# A minibinder against a Mucilaginibacter outer membrane beta-barrel protein

The binder covered a largely hydrophobic surface on an outer membrane protein beta-barrel domain-containing protein from Mucilaginibacter. Most of this surface was formed by beta strands, with a few polar side chains among them and a loop at one edge.

Target sequence: MKKLIIIMLAMAGLHANAQTARTSVSAGFELGLPSQSAYKTGVGAALKAETRISGPVAISVTGGISSFGQKVLPTQNAVDLPAVKFIPLKAGARYYSGNFFLEGEAGAAIKTNYDKNTLFAFSIGPGFFIPFDESKQGIEFGIRYENWGNQVKQTGIRIAYRIGW

Starting binder, 84 residues: SEEEIVETYEKNYKIAEKILEKFEEEIKKKGLKKDGEIVPIEVELNEEGVRLPLSLTVKQVEEYKEFVEQFKEFLEFSKEVVKN

Folding the sequences together gives this model.
Amino acid sequence: MKKLIIIMLAMAGLHANAQTARTSVSAGFELGLPSQSAYKTGVGAALKAETRISGPVAISVTGGISSFGQKVLPTQNAVDLPAVKFIPLKAGARYYSGNFFLEGEAGAAIKTNYDKNTLFAFSIGPGFFIPFDESKQGIEFGIRYENWGNQVKQTGIRIAYRIGW
Amino acid sequence: SEEEIVETYEKNYKIAEKILEKFEEEIKKKGLKKDGEIVPIEVELNEEGVRLPLSLTVKQVEEYKEFVEQFKEFLEFSKEVVKN
């Protein structure tokens, strides 16, 4: 009697095992929380395309824009400095376990103002897909370590709308 | 630099956990029980005072809780890898 109730509760805890879509595109909001004292929090946007190549493994490409405010140095005439702007372009791989994933990316972050140059970019961190009901569309959340040429080291937060098919 | 990445993961987990705590606190405070009810929160991300408004349904908060639990497992694994 109590065992049947426990079994019924365990079975009620079974979730529909919805796999993520084979191919998806997402667009989202990006926050950068830099570890360096010279930068303020960065804001941006990114587009990502992704396709599964083998079981839990997917590959991706990501392109975006990011803008970081700068902290005013006391010896720098106390004027506000223009934001430092980047275009990150990365390719990567994801490993899925249900809707949870681990992602690694590598590519470039193109600095578009000041001493314009191209920095090596890499990132690694977990994320999660939150589907709308049982659809292949939903919200993607990720929080990662992001490094651009050791010049920008940050926690990257991604909140994106994802469409799959 | 492996140690630096893991230190960043620890900070990242604390941010993710703080977001969950804010959602759970708001659910409890307002007595929200229905899966479709919206749970609005605002979380402070760093000492700069940057605030991020977030909203999830009650159902989506449960799914986010699963993410936070899996992230903890990832963090503990990462610590063991760096330790060796």
């Amino acid at each position: 009697m109590k065992k049947l109730i426990i079994i019924m509760l365990a079975m009620a805890g079974l979730h529909a095992n919805a796999q993520t879509a084979r191919t998806s595109v997402s667009a989202g909001f990006e926050l950068g929380l830099p570890s360096q004292s010279a930068y303020k929090t960065g804001v941006g946007a990114a587009l990502k395309a992704e396709t599964r190549i083998s079981g839990p493994v997917a590959i991706s490409v990501t392109g975006g824009i990011s803008s970081f405010g700068q902290k005013v140095l006391p010896t720098q005439n106390a004027v506000d400095l223009p934001a430092v702007k980047f275009i990150p372009l990365k390719a990567g791989a994801r490993y899925y376990s249900g809707n949870f994933f681990l992602e690694g990316e590598a590519g470039a972050a193109i600095k578009t103002n000041y001493d314009k140059n191209t920095l090596f970019a890499f990132s690694i961190g977990p994320g999660f897909f939150i589907p709308f009901d049982e659809s292949k569309q939903g919200i993607e959340f990720g929080i990662r370590y992001e490094n651009w040429g050791n010049q920008v080291k940050q926690t990257g937060i991604r909140i994106a709308y994802r469409i799959g098919w | 630099s492996e140690e630096e990445i893991v230190e960043t993961y620890e900070k990242n987990y604390k941010i993710a956990e703080k977001i969950l705590e804010k959602f759970e606190e708001e659910i409890k405070k307002k007595g929200l029980k229905k899966d479709g009810e919206i749970v609005p929160i605002e979380v402070e991300l760093n000492e700069e005072g940057v605030r991020l408004p977030l909203s999830l349904t009650v159902k989506q908060v449960e799914e986010y809780k699963e993410f936070v639990e899996q992230f903890k497992e990832f963090l503990e694994f990462s610590k063991e890898v760096v330790k060796n």

Binder helix 1 lay along target Ile124, Ile143, Tyr145, Lys153 and Thr155, while helix 2 covered the patch around target Phe100, Pro126, Phe128 and Phe141. A binder loop met target Lys40 and Thr41, and strand 2 reached target Leu31 and Ile159.

Every structure and effect reported here came from computational prediction, not from measurement. Each candidate carried a pair of substitutions and was compared with the parent sequence, the best design at that point.

## The hydrophobic face and the loop edge

With binder Val50 to Ile and Phe71 to Met applied, predicted binding was greatly reduced. Val50 had rested against target Thr41, and Phe71 against target Pro126 and Ile143. The candidate could not be placed reliably, so its contacts were unknown. Flexible methionine may have been a poor replacement for a flat ring, although the larger loop residue could also have been responsible.

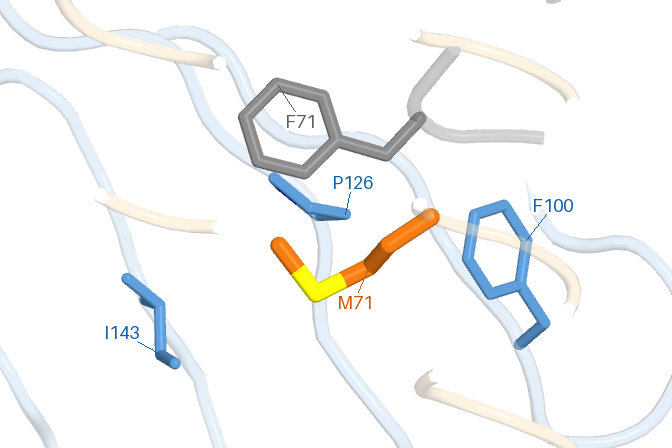
Binder Phe71 to Met near target Phe100, Pro126 and Ile143, with the old side chain gray, the new one orange and target residues blue. Here and below, any dashes link polar atoms that lie close in one sampled model; the text goes by what most predictions agree on, which may be fewer bonds.

Against the parent sequence, Lys59 to Gln with Glu63 to Trp lost on predicted binding. Binder position 59 had no lasting target contact in either form. Glu63 had touched target Phe128, but tryptophan found no steady partner, and neighboring binder Tyr64 lost target Phe141. The bulky ring may have disturbed the seating of helix 2.

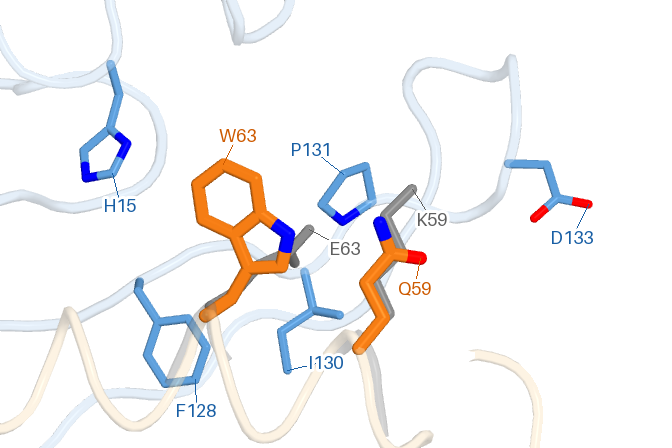
Binder Glu63 to Trp and Lys59 to Gln, with target Phe128, Ile130 and Pro131.

By the model's reckoning, the Ile15 to Tyr and Leu52 to Trp candidate was a weaker binder than its parent. Tyr15 kept target Ile143 and added Leu33 and Thr155. Trp52 kept target Leu31 but exchanged Ile159 for Thr41 and Val43, while binder Val50 lost Thr41. Helix 2 also gained contacts, so wider coverage evidently did not ensure a better fit.

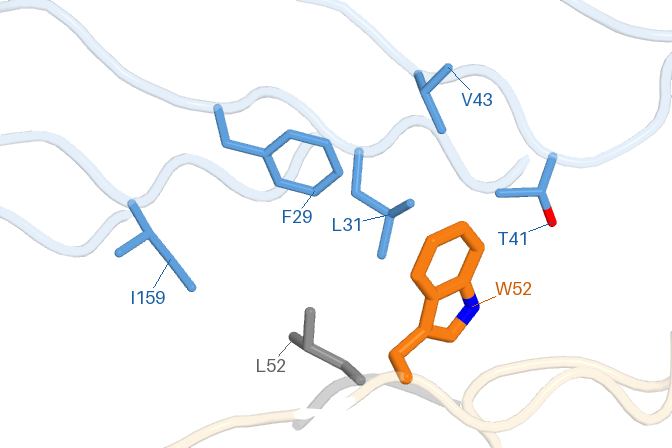
Binder Leu52 to Trp among target Phe29, Leu31, Thr41, Val43 and Ile159.

With Glu48 to Ile and Phe74 to Leu introduced, computed binding fell sharply. Binder Glu48 had lain against target Lys40 and hydrogen-bonded to Thr41, including its backbone. Isoleucine, whose side chain cannot form such bonds, merely touched Thr41. Binder Leu74 kept target Pro126 but no longer reached Leu102. Either loss could have mattered.

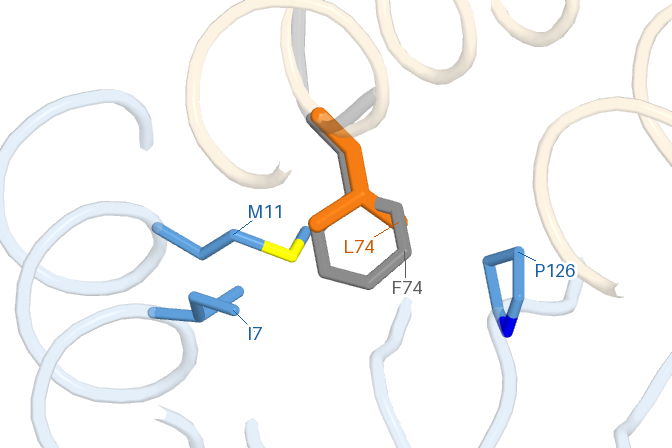
Binder Phe74 to Leu near target Ile7, Met11 and Pro126, with the old binder laid onto the new pose.

## The center and the periphery

Compared with the parent sequence, Gln70 to Val with Phe71 to Tyr lost heavily on predicted binding. Binder position 70 traded target Phe100 for Met11, and Tyr71 held target Pro126 but not Ile143. In helix 1, Glu4 lost its packing against target Lys153, and Ile15 lost target Ile143. Changes this distant suggested that the whole binder had shifted.

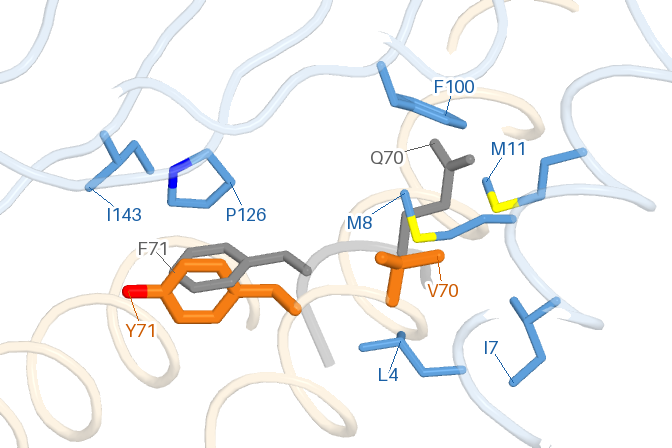
Binder Gln70 to Val and Phe71 to Tyr, with target Met11, Phe100, Pro126 and Ile143.

The model rated the Asn12 to Gln and Glu48 to Asp candidate a far weaker binder than the parent. No dependable pose emerged. Binder Asn12 had fitted against target Ile143 and hydrogen-bonded to Thr155, while Glu48 had bonded to target Thr41. Both substitutions preserved the functional group but changed its reach by one carbon, suggesting that at least one site required precise geometry.

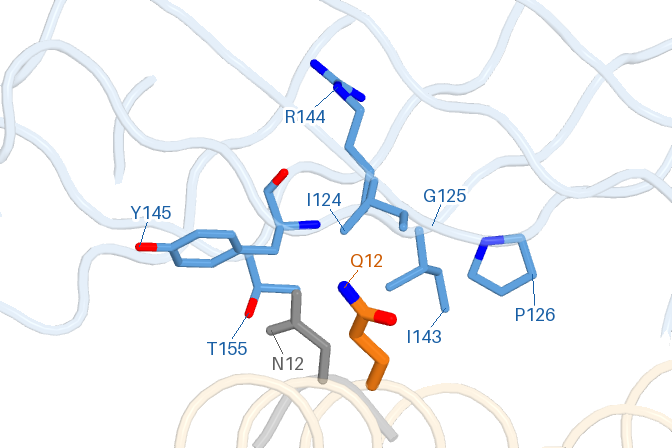
Binder Asn12 to Gln near target Ile143, Arg144, Tyr145 and Thr155.

With Asp35 to His and Ile38 to Glu applied, predicted binding was essentially maintained. These binder positions, in a loop and in strand 1, had no steady contact with the target before or after, which probably explained the indifference to their charge. The substitutions were not carried forward.

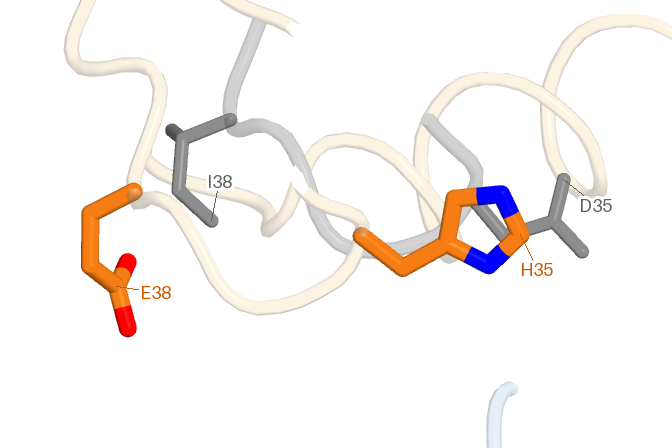
Binder Asp35 to His and Ile38 to Glu, with no target residue close enough to be drawn.

Against the parent sequence, Tyr64 to Leu with Phe71 to Leu fell far behind in modelled binding. The binder's rings had covered target Phe141, and Pro126 with Ile143, respectively, and without them the pose was uncertain. Leucine preserved hydrophobicity, so ring size and shape probably mattered at one or both positions.

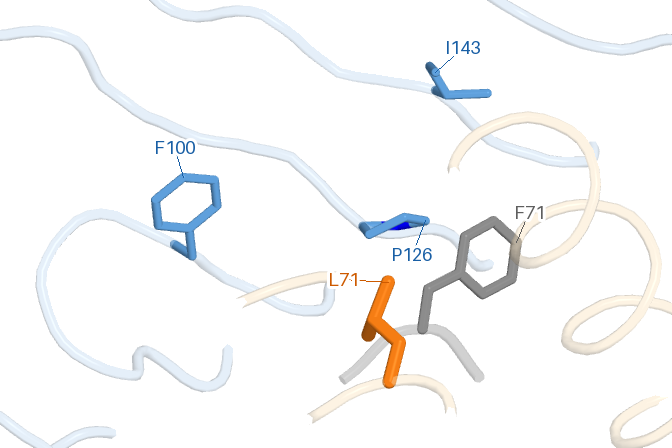
Binder Phe71 to Leu beside target Phe100, Pro126 and Ile143.

## The two helices and strand 2

According to the model, the Lys59 to Arg and Phe74 to Tyr candidate bound more weakly than the parent. Binder position 59 again made no stable contact. Tyr74 retained target Leu102 but lost Pro126. A hydroxyl is costly to bury without a partner and may have been unwelcome on this nonpolar patch.

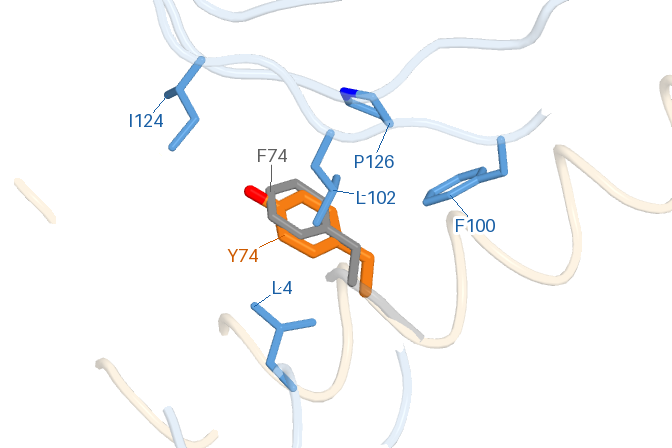
Binder Phe74 to Tyr near target Phe100, Leu102, Ile124 and Pro126.

With Ile5 to Met and Phe71 to Tyr in place, predicted binding was reduced. Binder Met5 kept target Tyr145 and also reached Ile124. Tyr71 once more retained target Pro126 and lost Ile143. The recurrence pointed toward tyrosine as a poor fit, although it was never tested alone.

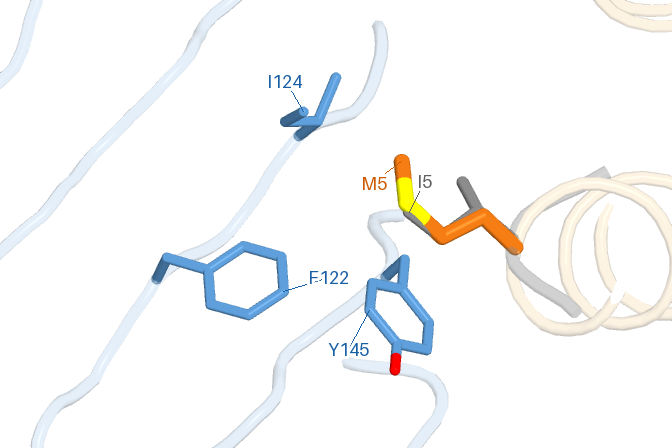
Binder Ile5 to Met with target Phe122, Ile124 and Tyr145.

Relative to the parent sequence, Asn12 to Asp with Ile15 to Val lost by a wide margin on computed binding. The contacts did not explain this: both binder residues still touched target Ile143, and Asp12 kept the hydrogen bond to target Thr155. A charge beside a hydrophobic surface, or thinner coverage by valine, may have been costly.

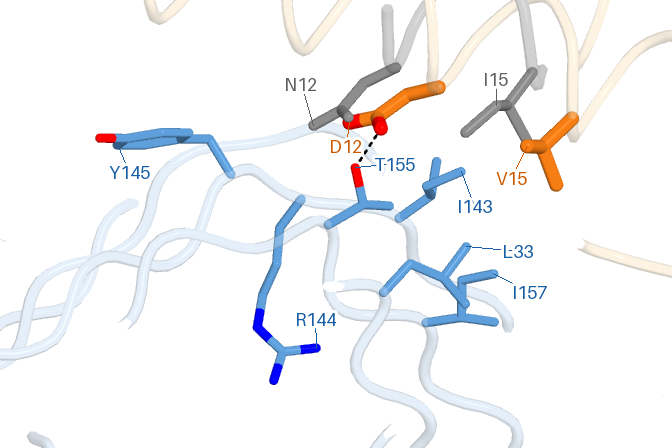
Binder Asn12 to Asp and Ile15 to Val, with target Leu33, Ile143, Thr155 and Ile157.

By the model's estimate, the Val50 to Arg and Leu52 to Lys candidate was a much weaker binder than its parent. Its position on the target was unresolved. Binder Val50 had touched target Thr41, and Leu52 had sat against target Leu31 and Ile159. Long, positively charged side chains probably suited this mostly nonpolar site poorly.

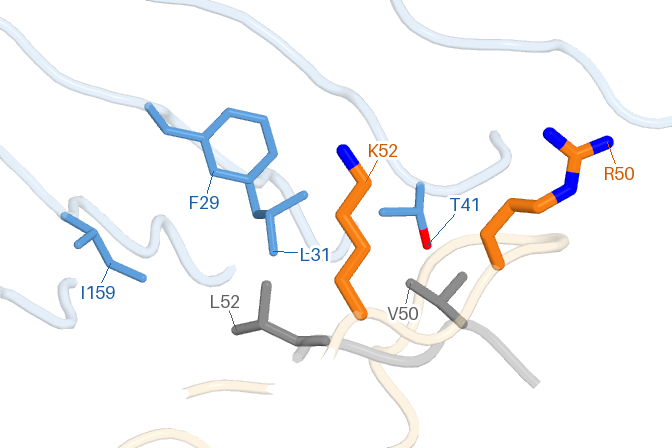
Binder Leu52 to Lys and Val50 to Arg near target Leu31, Thr41 and Ile159, with the variant laid onto the earlier design's pose.

## Helix 2 and the aromatic patch

With Glu63 to Lys and Gln70 to Asn applied, predicted binding was enhanced. Binder Glu63 had leaned on target Phe128, whereas lysine only grazed Phe128 and Ile130. Asn70 kept the contact with target Phe100. These changes offered no clear explanation, though removing an acid near an aromatic ring or shortening the amide may have helped. The candidate became the parent sequence, with both substitutions carried forward.

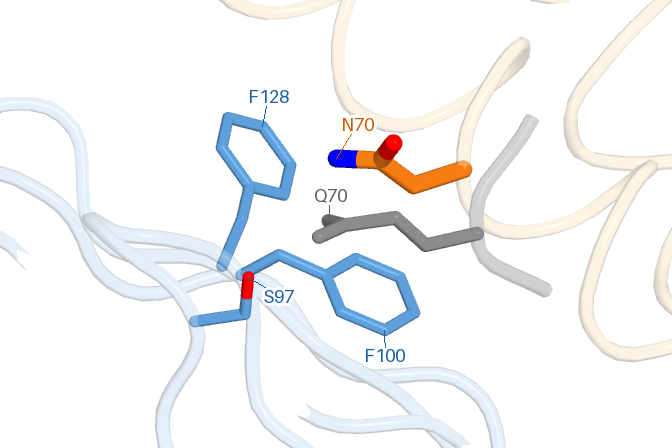
Binder Gln70 to Asn beside target Ser97, Phe100 and Phe128.

Against this new parent sequence, Phe71 to Leu with Ser78 to His lost badly on predicted binding. Binder Leu71 kept target Pro126 but, like tyrosine, lost Ile143. His78 reached target Ile7, where serine had had no steady partner. Binder Phe74 gained target Ile7 and Met11, and binder Ile5 gained target Ile124. These peripheral additions apparently could not make up for the central loss.

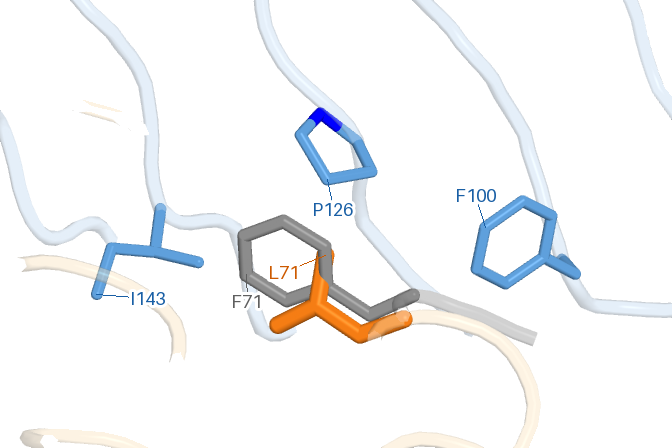
Binder Phe71 to Leu with target Phe100, Pro126 and Ile143.

In the model's assessment, the Asn70 to Glu and Phe71 to Pro candidate bound far more weakly than the parent. It had no credible placement. Binder position 70, previously against target Phe100, acquired a charge, while position 71 lost the ring that had spanned target Pro126 and Ile143. Proline also lacks a backbone NH and may have distorted helix 2.

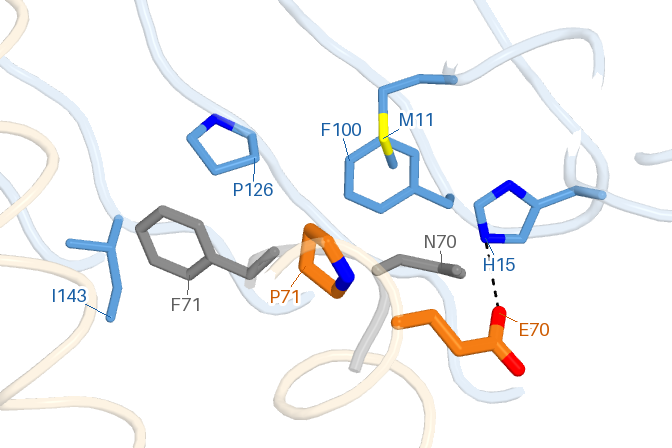
Binder Phe71 to Pro and Asn70 to Glu, with target Phe100, Pro126 and Ile143.

With Leu52 to Pro and Phe67 to Val introduced, modelled binding was severely reduced. The pose could not be established. In the parent, binder Phe67 had nestled among target Phe100, Pro126, Gly127, Phe128, Phe141 and Ile143, a space valine was probably too small to fill. Proline may also have disrupted strand 2, where Leu52 had met target Leu31 and Ile159.

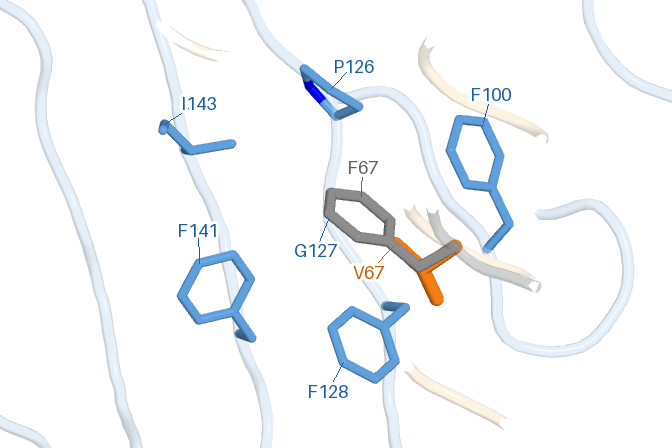
Binder Phe67 to Val among target Phe100, Pro126, Phe128 and Phe141, with the variant laid onto the earlier design's pose.

## Helix 1 and neighboring contacts

Against the parent sequence, Tyr9 to Phe with Tyr64 to Phe won on predicted binding. Binder Phe9 stayed against target Ile124; the starting design's hydrogen bond from Tyr9 to that backbone was already absent in the parent. Phe64 kept target Phe141 and added Phe128. Binder Asn12 gained a hydrogen bond to the target Arg144 backbone, while Glu4 lost one to target Tyr145. Removing the hydroxyls may have let one or both rings settle closer. Both substitutions entered the parent sequence.

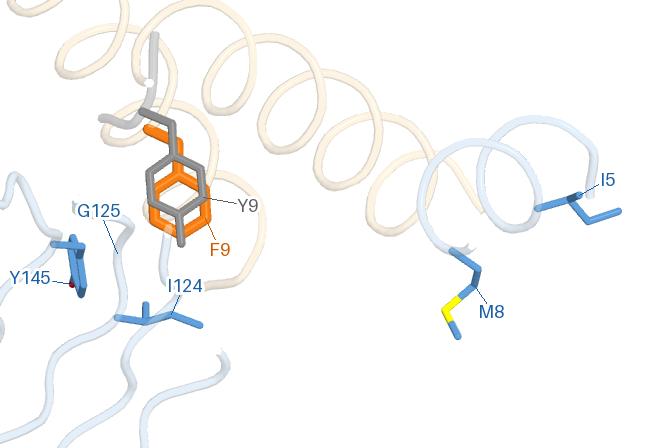
Binder Tyr9 to Phe near target Ile124, Gly125 and Tyr145.

By the model's reckoning, the Asn12 to His and Val50 to Ile candidate was a far weaker binder than that parent. No trustworthy complex was obtained. Histidine may not have reproduced binder Asn12's hydrogen bonds to target Thr155 and the Arg144 backbone. However, Ile50, replacing the valine against target Thr41, had accompanied an unresolved pose before, so the cause remained ambiguous.

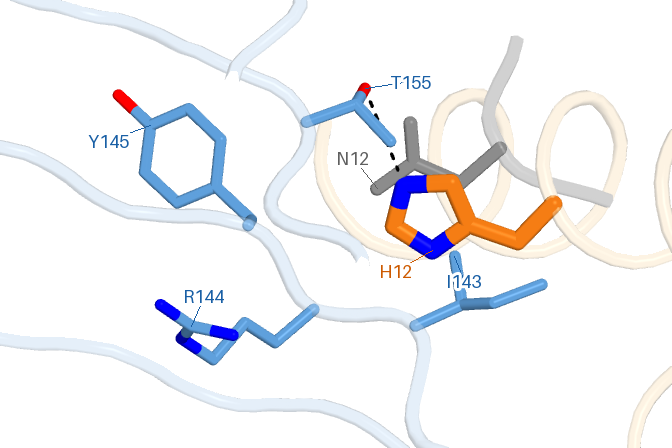
Binder Asn12 to His with target Ile143, Arg144, Tyr145 and Thr155.

## The whole interface

The best design carried Tyr9 to Phe, Glu63 to Lys, Tyr64 to Phe and Gln70 to Asn. It was predicted to bind better than the starting design, and its interface was modelled with confidence.

Final sequence: SEEEIVETFEKNYKIAEKILEKFEEEIKKKGLKKDGEIVPIEVELNEEGVRLPLSLTVKQVEKFKEFVENFKEFLEFSKEVVKN

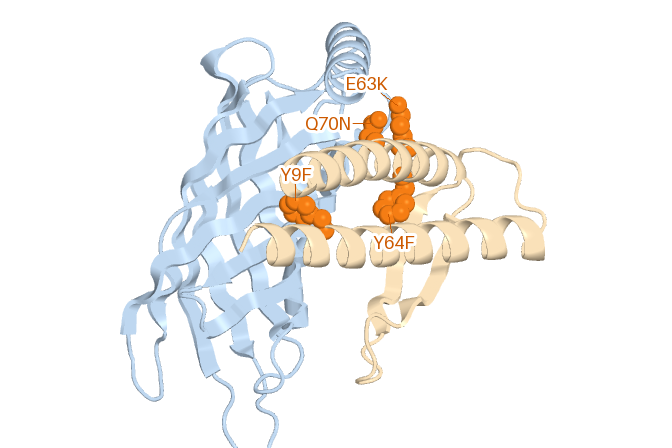
The whole final complex, with the target pale blue, the binder pale orange and side chains that differ from the start as orange spheres.

Because substitutions came in pairs, preferences at single positions remained inferences. The predictions favored phenylalanine across the target's hydrophobic face: binder Phe67 and Phe71 around target Pro126 and Ile143, Phe64 against Phe128 and Phe141, Phe74 against Leu102, and Phe9 against Ile124. Aliphatic side chains completed the cover, with binder Ile15 on target Ile143, Val50 on Thr41, and Leu52 on Leu31 and Ile159.

Among polar residues, the predictions favored binder Asn12 for bonding to target Thr155 and the Arg144 backbone, and Glu48 for bonding to target Thr41. Binder Glu4 retained its salt bridge to target Lys153, and Lys63 with Asn70 suited the rim. The changes to avoid, on these predictions, were smaller side chains or added hydroxyls at binder positions 71 and 74, shrinking Phe67, altering the reach or charge of Asn12 and Glu48, and placing bulk, charge or proline around Val50 and Leu52.